# Residue Swaps in a Minibinder Against an Adlercreutzia DUF4268 Domain-Containing Protein

The target was a DUF4268 domain-containing protein from Adlercreutzia, possibly a single domain of it.

Target sequence: MVKMSGELTETERVKLSYWTKYHEIAQENSEFMALFKPRKPSKDHWSTLGCGSSEYHMALLIDTQHKRIGIEFYVPDNKEIGHRAISLRDKFEAVLQLKAAPFDAKKASGLRFYKDGYDIKGKPEKWSSFIATQLRWAIAMKELIDELGL

Starting minibinder sequence: QLLISPAALAALPPAQRAALFRLIRRYMRANGLGLAGEERRRRQRRAMDAFFERYMDPDGPRYDDLRAFYVELQREWDEEDREEDRRRQ

Co-folded model of the target and the binder:
């Protein structure tokens, strides 16, 4: 595992620990592992998931400050694909049961989803439950991506 | 040594933003000046990570540009580290 604990802030240590737990739990979920390869734990607030294309990817999201977890469909540099995904936001919302936050930056575009009520810093005993929710979202989003032929 | 506030970073015009990103890259590299090997890498990475931990707010007005910049820096430095490791093999 990556070990930089002596220089990390408390928040960075929490994020690294969360992704470490995610990495452990994900590897025991056969449905998730059939679709994804969990990335090496890091201190970032996202964890990237490849989903069948070099043009886009998904990411699981955590936000310790606002006590929320999330998932996104992220297109780094292809506005045609990103804008198409944004135009299909109702389908993503339906399979996730979450409200889409579209983004359309200089190069990147896509859909971001958060759900409140996930206190990673204050409720470490709930991390397995938070992670299970994120694994279900990832599977649902990947299945939709495949159905849409993005 | 970067003294710009998150709000000031968000307010910069696009042309000045590109210049600022070049300065940030230079600043992060300077944190390894006079060091070699893993110590240099660690110091440079810490400077990069500390900057983005402070400034990259998911609700901030420049979040997606800063995130793209951070990912680009991580990728560049990962490739440099692999190249350095290959030369030592």
């Amino acid at each position: 595992m990556v070990k930089m604990s002596g220089e990390l802030t408390e928040t960075e240590r929490v994020k690294l620990s969360y992704w470490t737990k995610y990495h452990e739990i994900a590897q025991e979920n056969s449905e998730f592992m059939a679709l994804f390869k969990p990335r090496k734990p890091s201190k970032d607030h996202w964890s990237t998931l490849g989903c069948g294309s070099s043009e886009y990817h998904m990411a699981l999201l955590i936000d310790t400050q606002h006590k929320r977890i999330g998932i996104e469909f992220y297109v780094p540099d292809n506005k045609e694909i990103g804008h198409r995904a944004i135009s299909l936001r109702d389908k993503f919302e339906a399979v996730l049961q979450l409200k889409a936050a579209p983004f359309d930056a200089k190069k990147a575009s896509g859909l971001r989803f958060y759900k409140d009520g996930y206190d990673i810093k204050g409720k470490p005993e709930k991390w397995s439950s938070f992670i299970a929710t994120q694994l279900r979202w990832a599977i649902a989003m990947k299945e939709l991506i495949d159905e849409l032929g993005l | 040594q970067l003294l710009i506030s998150p709000a000031a970073l968000a307010a910069l015009p696009p042309a000045q933003r590109a210049a600022l990103f070049r300065l940030i890259r230079r600043y992060m590299r300077a944190n390894g000046l006079g060091l070699a090997g893993e110590e240099r890498r660690r110091r440079q990475r810490r400077a990069m990570d500390a900057f983005f931990e402070r400034y990259m707010d998911p609700d901030g007005p420049r979040y997606d540009d800063l995130r793209a910049f951070y990912v680009e820096l991580q990728r560049e430095w990962d490739e440099e580290d692999r190249e350095e490791d290959r030369r030592r093999q």

No binding was measured; the structures and the effects of the swaps were all computed.

## 1. Glu53Arg/Asp64Pro

The starting design was the first current lead. Its Glu53, on helix 3, paired with target Lys15 and lay against target Glu12. Asp64, on helix 4, paired with target Arg112 and packed on Phe103 and Ala105. Provided Glu53Arg/Asp64Pro was present, the binder's hold on the target was predicted to loosen greatly, so neither swap was kept. The model no longer placed the binder with confidence. Both swaps removed an acid facing a target base, which probably contributed.

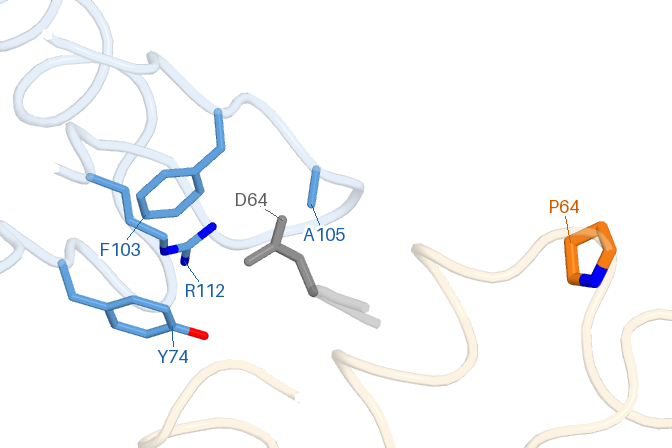
Asp64Pro laid onto the earlier design's pose, with the old side chain gray, the new one orange and target Tyr74, Phe103, Ala105 and Arg112 blue. The close-ups each come from a single predicted structure, whose polar contacts are dashed; only those that persist from model to model count as bonds in the text.

## 2. Asp64Arg/Trp77Tyr

Asp64 again began with its salt bridge to target Arg112; Trp77, further along helix 4, had no steady target contact. The Asp64Arg/Trp77Tyr variant — drop; predicted to bind the target far worse. No reliable placement remained. Arginine at 64 would set like charge against Arg112, a likely cause, though the change at 77 was not tested separately.

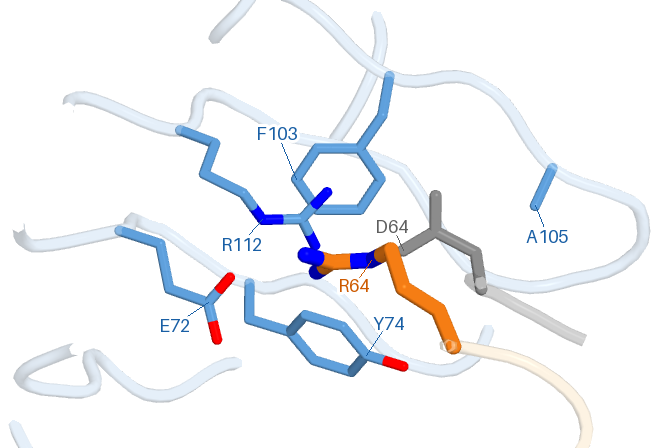
Asp64Arg laid onto the earlier design's pose, with target Glu72, Tyr74, Phe103, Ala105 and Arg112.

## 3. Glu53Arg/Asp59His

Glu53 held its salt bridge to target Lys15, and Asp59, in the loop before helix 4, held one to target Arg68. Glu53Arg/Asp59His likely made the binder, relative to the current lead, a far looser binder by prediction, and the lead stood. The interface could not be modelled with confidence. Two acids facing target bases had gone, which plausibly cost charge pairing.

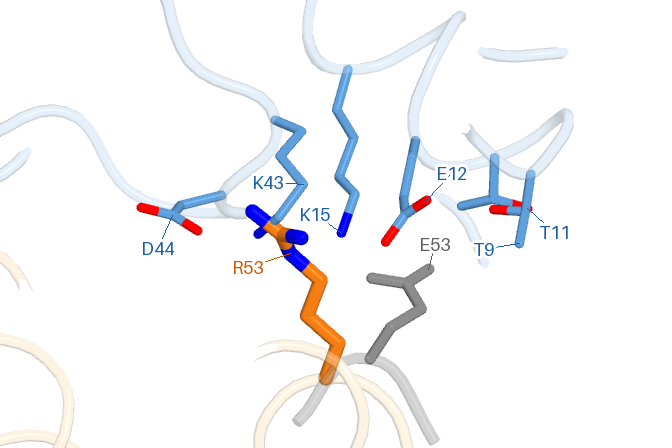
Glu53Arg laid onto the earlier design's pose, with target Thr9, Thr11, Glu12, Lys15, Lys43 and Asp44.

## 4. Ala68Phe/Gln74Met

On helix 4, Ala68 made only marginal contact with target Tyr74, while Gln74 hydrogen-bonded to target Asp44. The Ala68Phe/Gln74Met variant showed greatly reduced predicted binding to the target and was not carried forward. Its placement became uncertain. Phenylalanine is much bulkier than alanine, and methionine cannot replace glutamine's hydrogen bond; either could have done the harm.

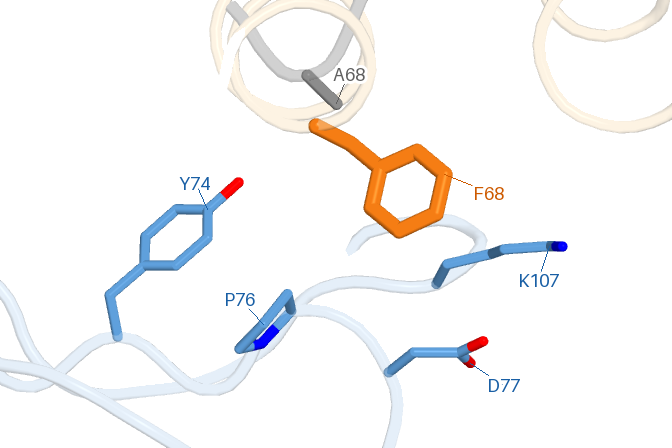
Ala68Phe, with target Tyr74, Pro76, Asp77 and Lys107.

## 5. Arg46Gln/Asp49Glu/Gly60Ser

On helix 3, Arg46 paired with target Glu12 and hydrogen-bonded to the backbone of target Glu7, while Asp49 paired with target Lys43. Gly60, in the loop, had no steady contact. Provided Arg46Gln/Asp49Glu/Gly60Ser was present, the binder's hold on the target was predicted to loosen greatly. The current lead was retained. No dependable pose survived. Glutamine lacks the charge to pair with Glu12, a likely contributor, whereas Asp49Glu kept its charge.

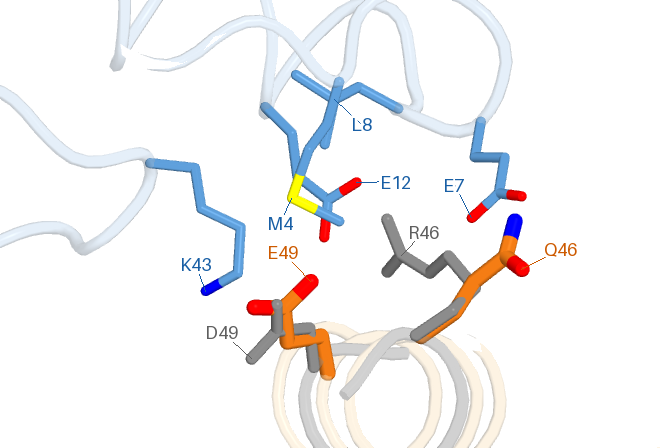
Arg46Gln and Asp49Glu laid onto the earlier design's pose, with target Met4, Glu7, Leu8, Glu12 and Lys43.

## 6. Arg42Lys/Glu53Asp/Tyr70His

Arg42, on helix 3, had no steady contact. Glu53 paired with target Lys15, and Tyr70, on helix 4, packed on target Trp46 and hydrogen-bonded to Asp44. The Arg42Lys/Glu53Asp/Tyr70His variant — drop; predicted to bind the target far worse. The modelled placement lost its certainty. Aspartate kept the charge at 53 on a shorter side chain, and histidine offered a smaller ring at 70; which swap mattered was unresolved.

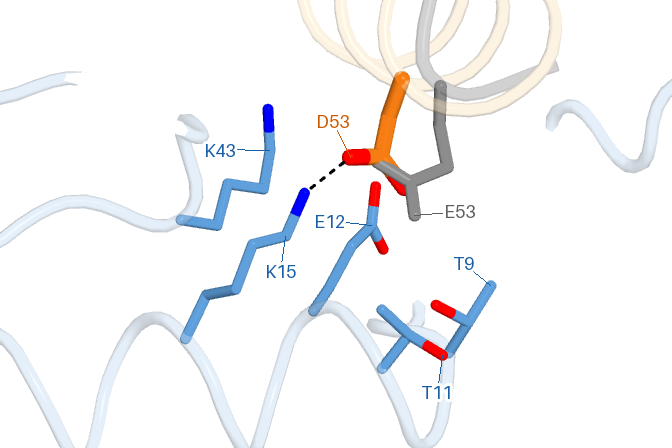
Glu53Asp, with target Thr9, Thr11, Glu12, Lys15 and Lys43.

## 7. Gly60Ser/Gln74Arg/Arg75Ala

Gln74 hydrogen-bonded to target Asp44, while Gly60 and Arg75 had no steady contacts. Gly60Ser/Gln74Arg/Arg75Ala likely made the binder, relative to the current lead, a tighter binder by prediction. All three swaps were carried forward in a new current lead. Arg74 formed a salt bridge with Asp44, despite lying near target Lys43. Elsewhere, binder Arg17 packed on target Lys106 and binder Pro58 on target Tyr114. The new charge pair was a plausible source of the gain, though the swaps were not separated.

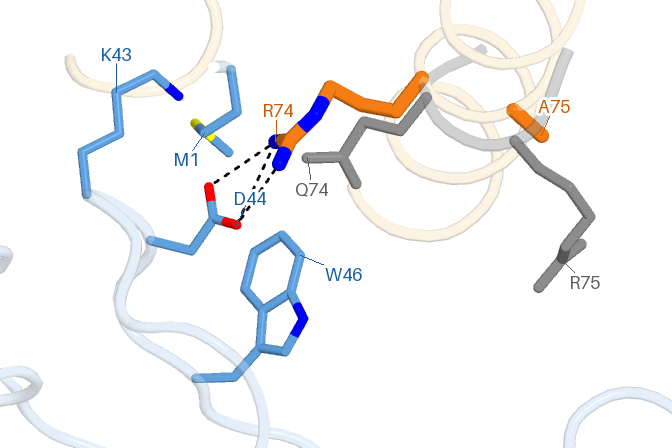
Gln74Arg and Arg75Ala, with target Met1, Lys43, Asp44 and Trp46.

## 8. Ile24Val/Glu38Arg

Neither Ile24, on helix 2, nor Glu38, on helix 3, had a steady target contact. The Ile24Val/Glu38Arg variant showed reduced predicted binding to the target, and the lead stayed in place. The new residues also made no steady contact. Binder Asp65 gained a hydrogen bond to the backbone of target Lys106, but Arg17 lost its packing on Lys106 and Met56 its packing on target Trp46. The lost packing may explain the decline; how the swaps caused it was unclear.

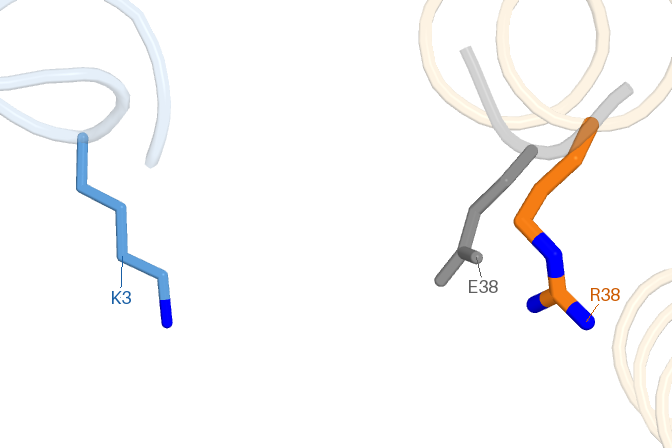
Glu38Arg, with target Lys3.

## 9. Glu38Asp/Asp57Gly/Arg88Thr

Glu38 and Arg88, on helices 3 and 4, lacked steady contacts, and Asp57, in the loop, only grazed target His66. Provided Glu38Asp/Asp57Gly/Arg88Thr was present, the binder's hold on the target was predicted to loosen greatly, so the swaps were set aside. The binder could not be confidently placed. The lead's contacts at these positions did not explain so large a loss.

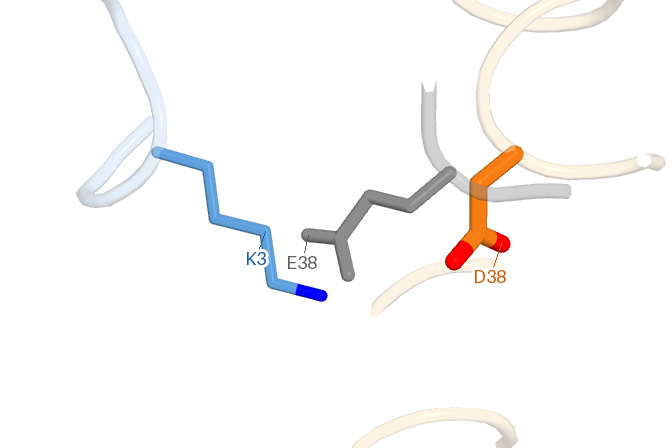
Glu38Asp laid onto the earlier design's pose, with target Lys3.

## 10. Glu38Trp/Pro58Asp/Tyr63Thr

Glu38 touched nothing steadily. Pro58, in the loop, packed on target Tyr114; Tyr63, on helix 4, packed on target His45 and Arg112 and hydrogen-bonded to His45. The Glu38Trp/Pro58Asp/Tyr63Thr variant — drop; predicted to bind the target far worse. The lead did not change, and the variant's pose was unreliable. Threonine lacks tyrosine's broad aromatic surface, a likely loss against His45 and Arg112, but the other swaps could have contributed.

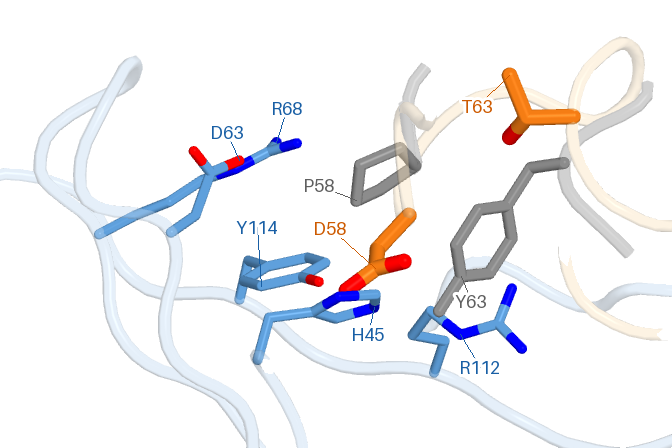
Pro58Asp and Tyr63Thr laid onto the earlier design's pose, with target His45, Asp63, Arg68, Arg112 and Tyr114.

## 11. Glu38Leu/Pro58Leu/Asp59Ser

Glu38 had no steady contact, Pro58 packed on target Tyr114, and Asp59 paired with target Arg68. Glu38Leu/Pro58Leu/Asp59Ser likely made the binder, relative to the current lead, a far looser binder by prediction. It was not adopted. Confidence in the placement disappeared. Serine has no charge to pair with Arg68, a probable part of the loss.

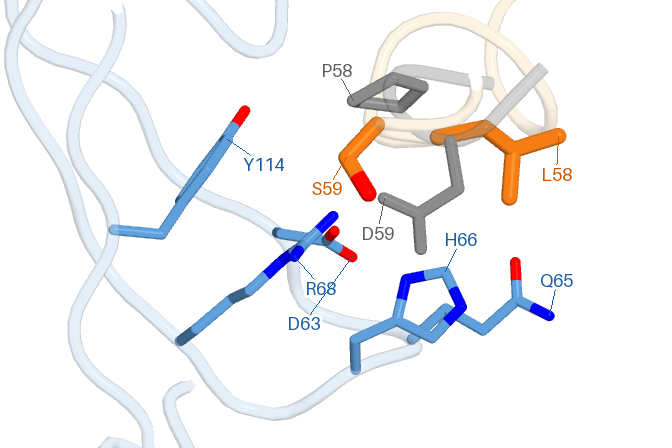
Pro58Leu and Asp59Ser laid onto the earlier design's pose, with target Asp63, Gln65, His66, Arg68 and Tyr114.

## 12. Arg17Val/Arg74Val/Glu84Ala

Arg17, on helix 2, packed on target Lys106 despite their like charges. Arg74 paired with target Asp44, and Glu84, far along helix 4, had no steady contact. The Arg17Val/Arg74Val/Glu84Ala variant showed greatly reduced predicted binding to the target, leaving the lead in place. None of the three new residues touched the target steadily. Valine at 74 could not pair with Asp44, the clearest likely loss.

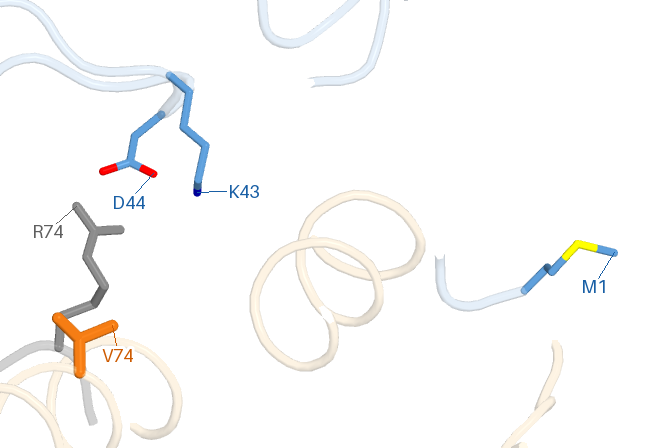
Arg74Val, with target Met1, Lys43 and Asp44.

## 13. Glu38Arg/Val71Ile

Glu38 had no steady contact; Val71, on helix 4, packed on target Trp46. Provided Glu38Arg/Val71Ile was present, the binder's hold on the target was predicted to loosen greatly, and neither swap was retained. Ile71 still packed on Trp46, and binder Arg46 newly packed on target Ser5. However, Met56 lost its packing on Trp46 and Tyr70 its hydrogen bond to target Lys43. Those losses may have mattered, but they did not clearly account for the size of the drop.

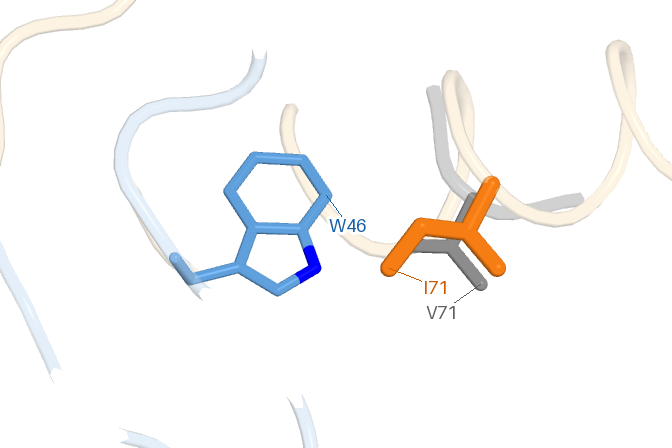
Val71Ile, with target Trp46.

## 14. Arg42Phe/Arg46Lys

In the current lead, Arg42 paired with target Glu7, while Arg46 packed on Glu7 and paired with target Glu12. The Arg42Phe/Arg46Lys variant — drop; predicted to bind the target far worse. The lead was kept. The pose shifted: Phe42 packed on target Met4 and Glu7, and Lys46 hydrogen-bonded to Glu7's backbone. Both salt bridges were gone, which probably outweighed the new packing.

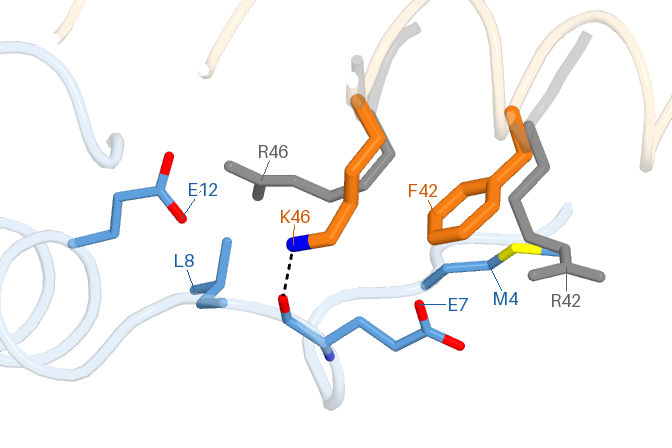
Arg42Phe and Arg46Lys, with target Met4, Glu7, Leu8 and Glu12.

## 15. Asp49Tyr/Met56Ser

Asp49 packed on and paired with target Lys43; Met56, in the loop, packed on target His45 and Trp46. Asp49Tyr/Met56Ser likely made the binder, relative to the current lead, a looser binder by prediction, and it was passed over. Tyr49 still packed on Lys43 but had no charge to pair with it, and Ser56 only brushed His45. Binder Phe52 gained packing on His45 and Trp46, perhaps a partial compensation.

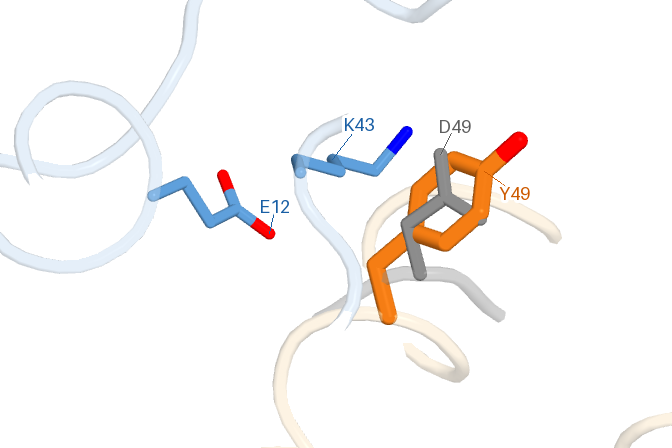
Asp49Tyr, with target Glu12 and Lys43.

## 16. Arg42Val/Glu53Lys

Arg42 paired with target Glu7, and Glu53 with target Lys15. The Arg42Val/Glu53Lys variant showed greatly reduced predicted binding to the target and did not displace the lead. The complex had no trustworthy pose. Lysine at 53 would put like charge near Lys15, and valine could not pair with Glu7; the two effects were not separated.

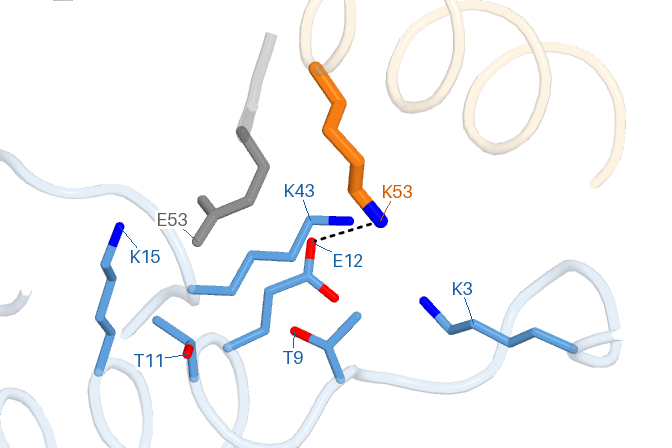
Glu53Lys, with target Lys3, Thr9, Thr11, Glu12, Lys15 and Lys43.

## 17. Arg17Tyr/Arg62Pro

Arg17 packed on target Lys106 with like charges close together; Arg62, near the start of helix 4, had no steady contact. Provided Arg17Tyr/Arg62Pro was present, the binder's hold on the target was predicted to tighten. Both swaps entered the new current lead. Neither new residue touched the target steadily, but binder Asp65 gained a hydrogen bond to the backbone of Lys106. Relief of like charge at 17 may have helped, though the pair was not separated.

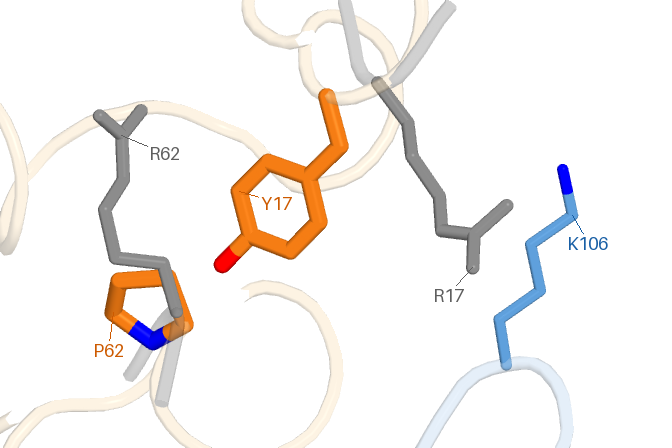
Arg17Tyr and Arg62Pro, with target Lys106.

## 18. Asp59Trp/Arg67Phe

Asp59 paired with target Arg68. Arg67, on helix 4, paired with target Glu72 and packed on target Trp46 and Tyr74. The Asp59Trp/Arg67Phe variant — drop; predicted to bind the target far worse. The lead survived unchanged, while the variant lacked a firm placement. Both swaps gave up a charge facing its opposite, which likely outweighed any benefit of added aromatic surface.

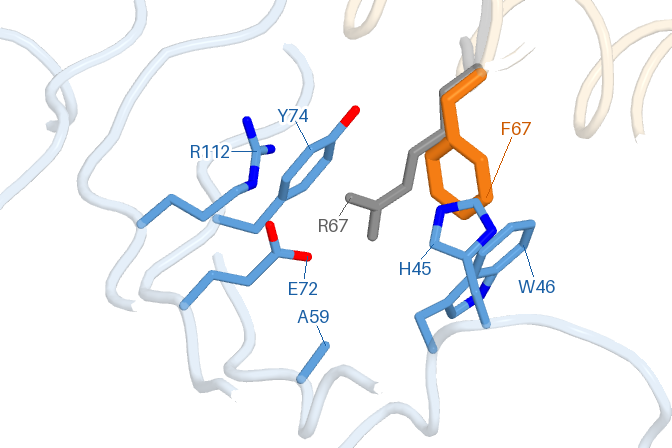
Arg67Phe laid onto the earlier design's pose, with target His45, Trp46, Ala59, Glu72, Tyr74 and Arg112.

## 19. Arg46Ile/Glu53Arg/Arg67Glu

Arg46 paired with target Glu12, Glu53 with target Lys15, and Arg67 with target Glu72. Arg46Ile/Glu53Arg/Arg67Glu likely made the binder, relative to the current lead, a far looser binder by prediction, and it was rejected. No confident interface was recovered. One charge was removed and two were reversed, so lost pairing and new repulsion probably acted together.

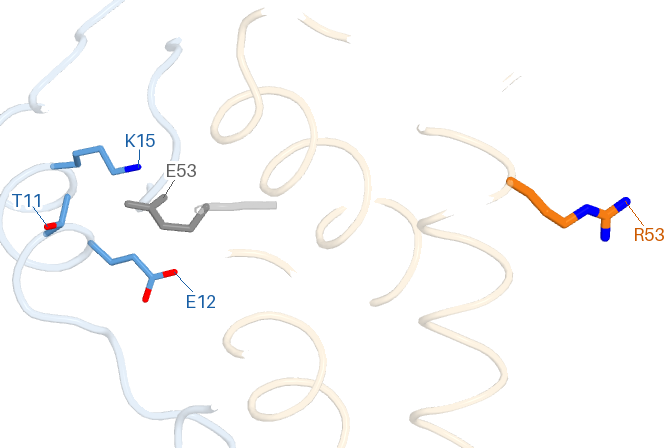
Glu53Arg laid onto the earlier design's pose, with target Thr11, Glu12 and Lys15.

## Final design

The best design was the lead from trial 17, carrying Arg17Tyr, Gly60Ser, Arg62Pro, Gln74Arg and Arg75Ala. It was predicted to bind far better than the starting design, with a confidently modelled interface.

Final minibinder sequence: QLLISPAALAALPPAQYAALFRLIRRYMRANGLGLAGEERRRRQRRAMDAFFERYMDPDSPPYDDLRAFYVELRAEWDEEDREEDRRRQ

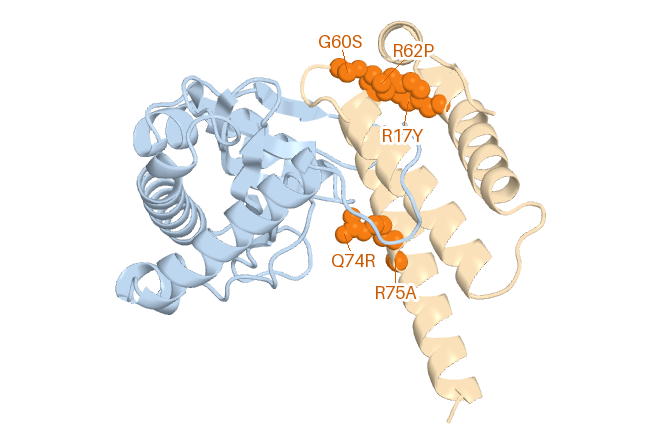
The whole final complex, with the target pale blue, the binder pale orange and the side chains that differ from the start as orange spheres.

## What this target wants from a binder

The predictions favored a binder whose charges mirror the target's. On helix 3, they favored arginine at 46 facing target Glu12, aspartate at 49 facing Lys43 and glutamate at 53 facing Lys15. Asp59, in the loop, suited Arg68. On helix 4, Asp64 suited Arg112, Arg67 suited Glu72 and Arg74 suited Asp44. No replacement tried at 46, 49, 53, 59, 64 or 67 was retained, whether it removed, reversed or merely reshaped the charge, although each was tested alongside other swaps.

Between these charges, the target offered surfaces for packing. Tyr63 covered His45 and Arg112, Tyr70 lay on Trp46, Met56 met His45, and Pro58 met Tyr114. The predictions favored keeping these side chains, with less certainty about each one's separate worth. Val71 is a caution: isoleucine preserved its packing, yet the combined variant fared far worse.

Like charge against target Lys15 or Arg112 is best avoided, as is exchanging a paired charge for neutral bulk. Positions without direct contact still call for care: every variant with a change at Glu38 was predicted to do worse, for reasons the contacts did not show. The gains at 17, 60, 62, 74 and 75 came in groups, so the individual contributions remain open.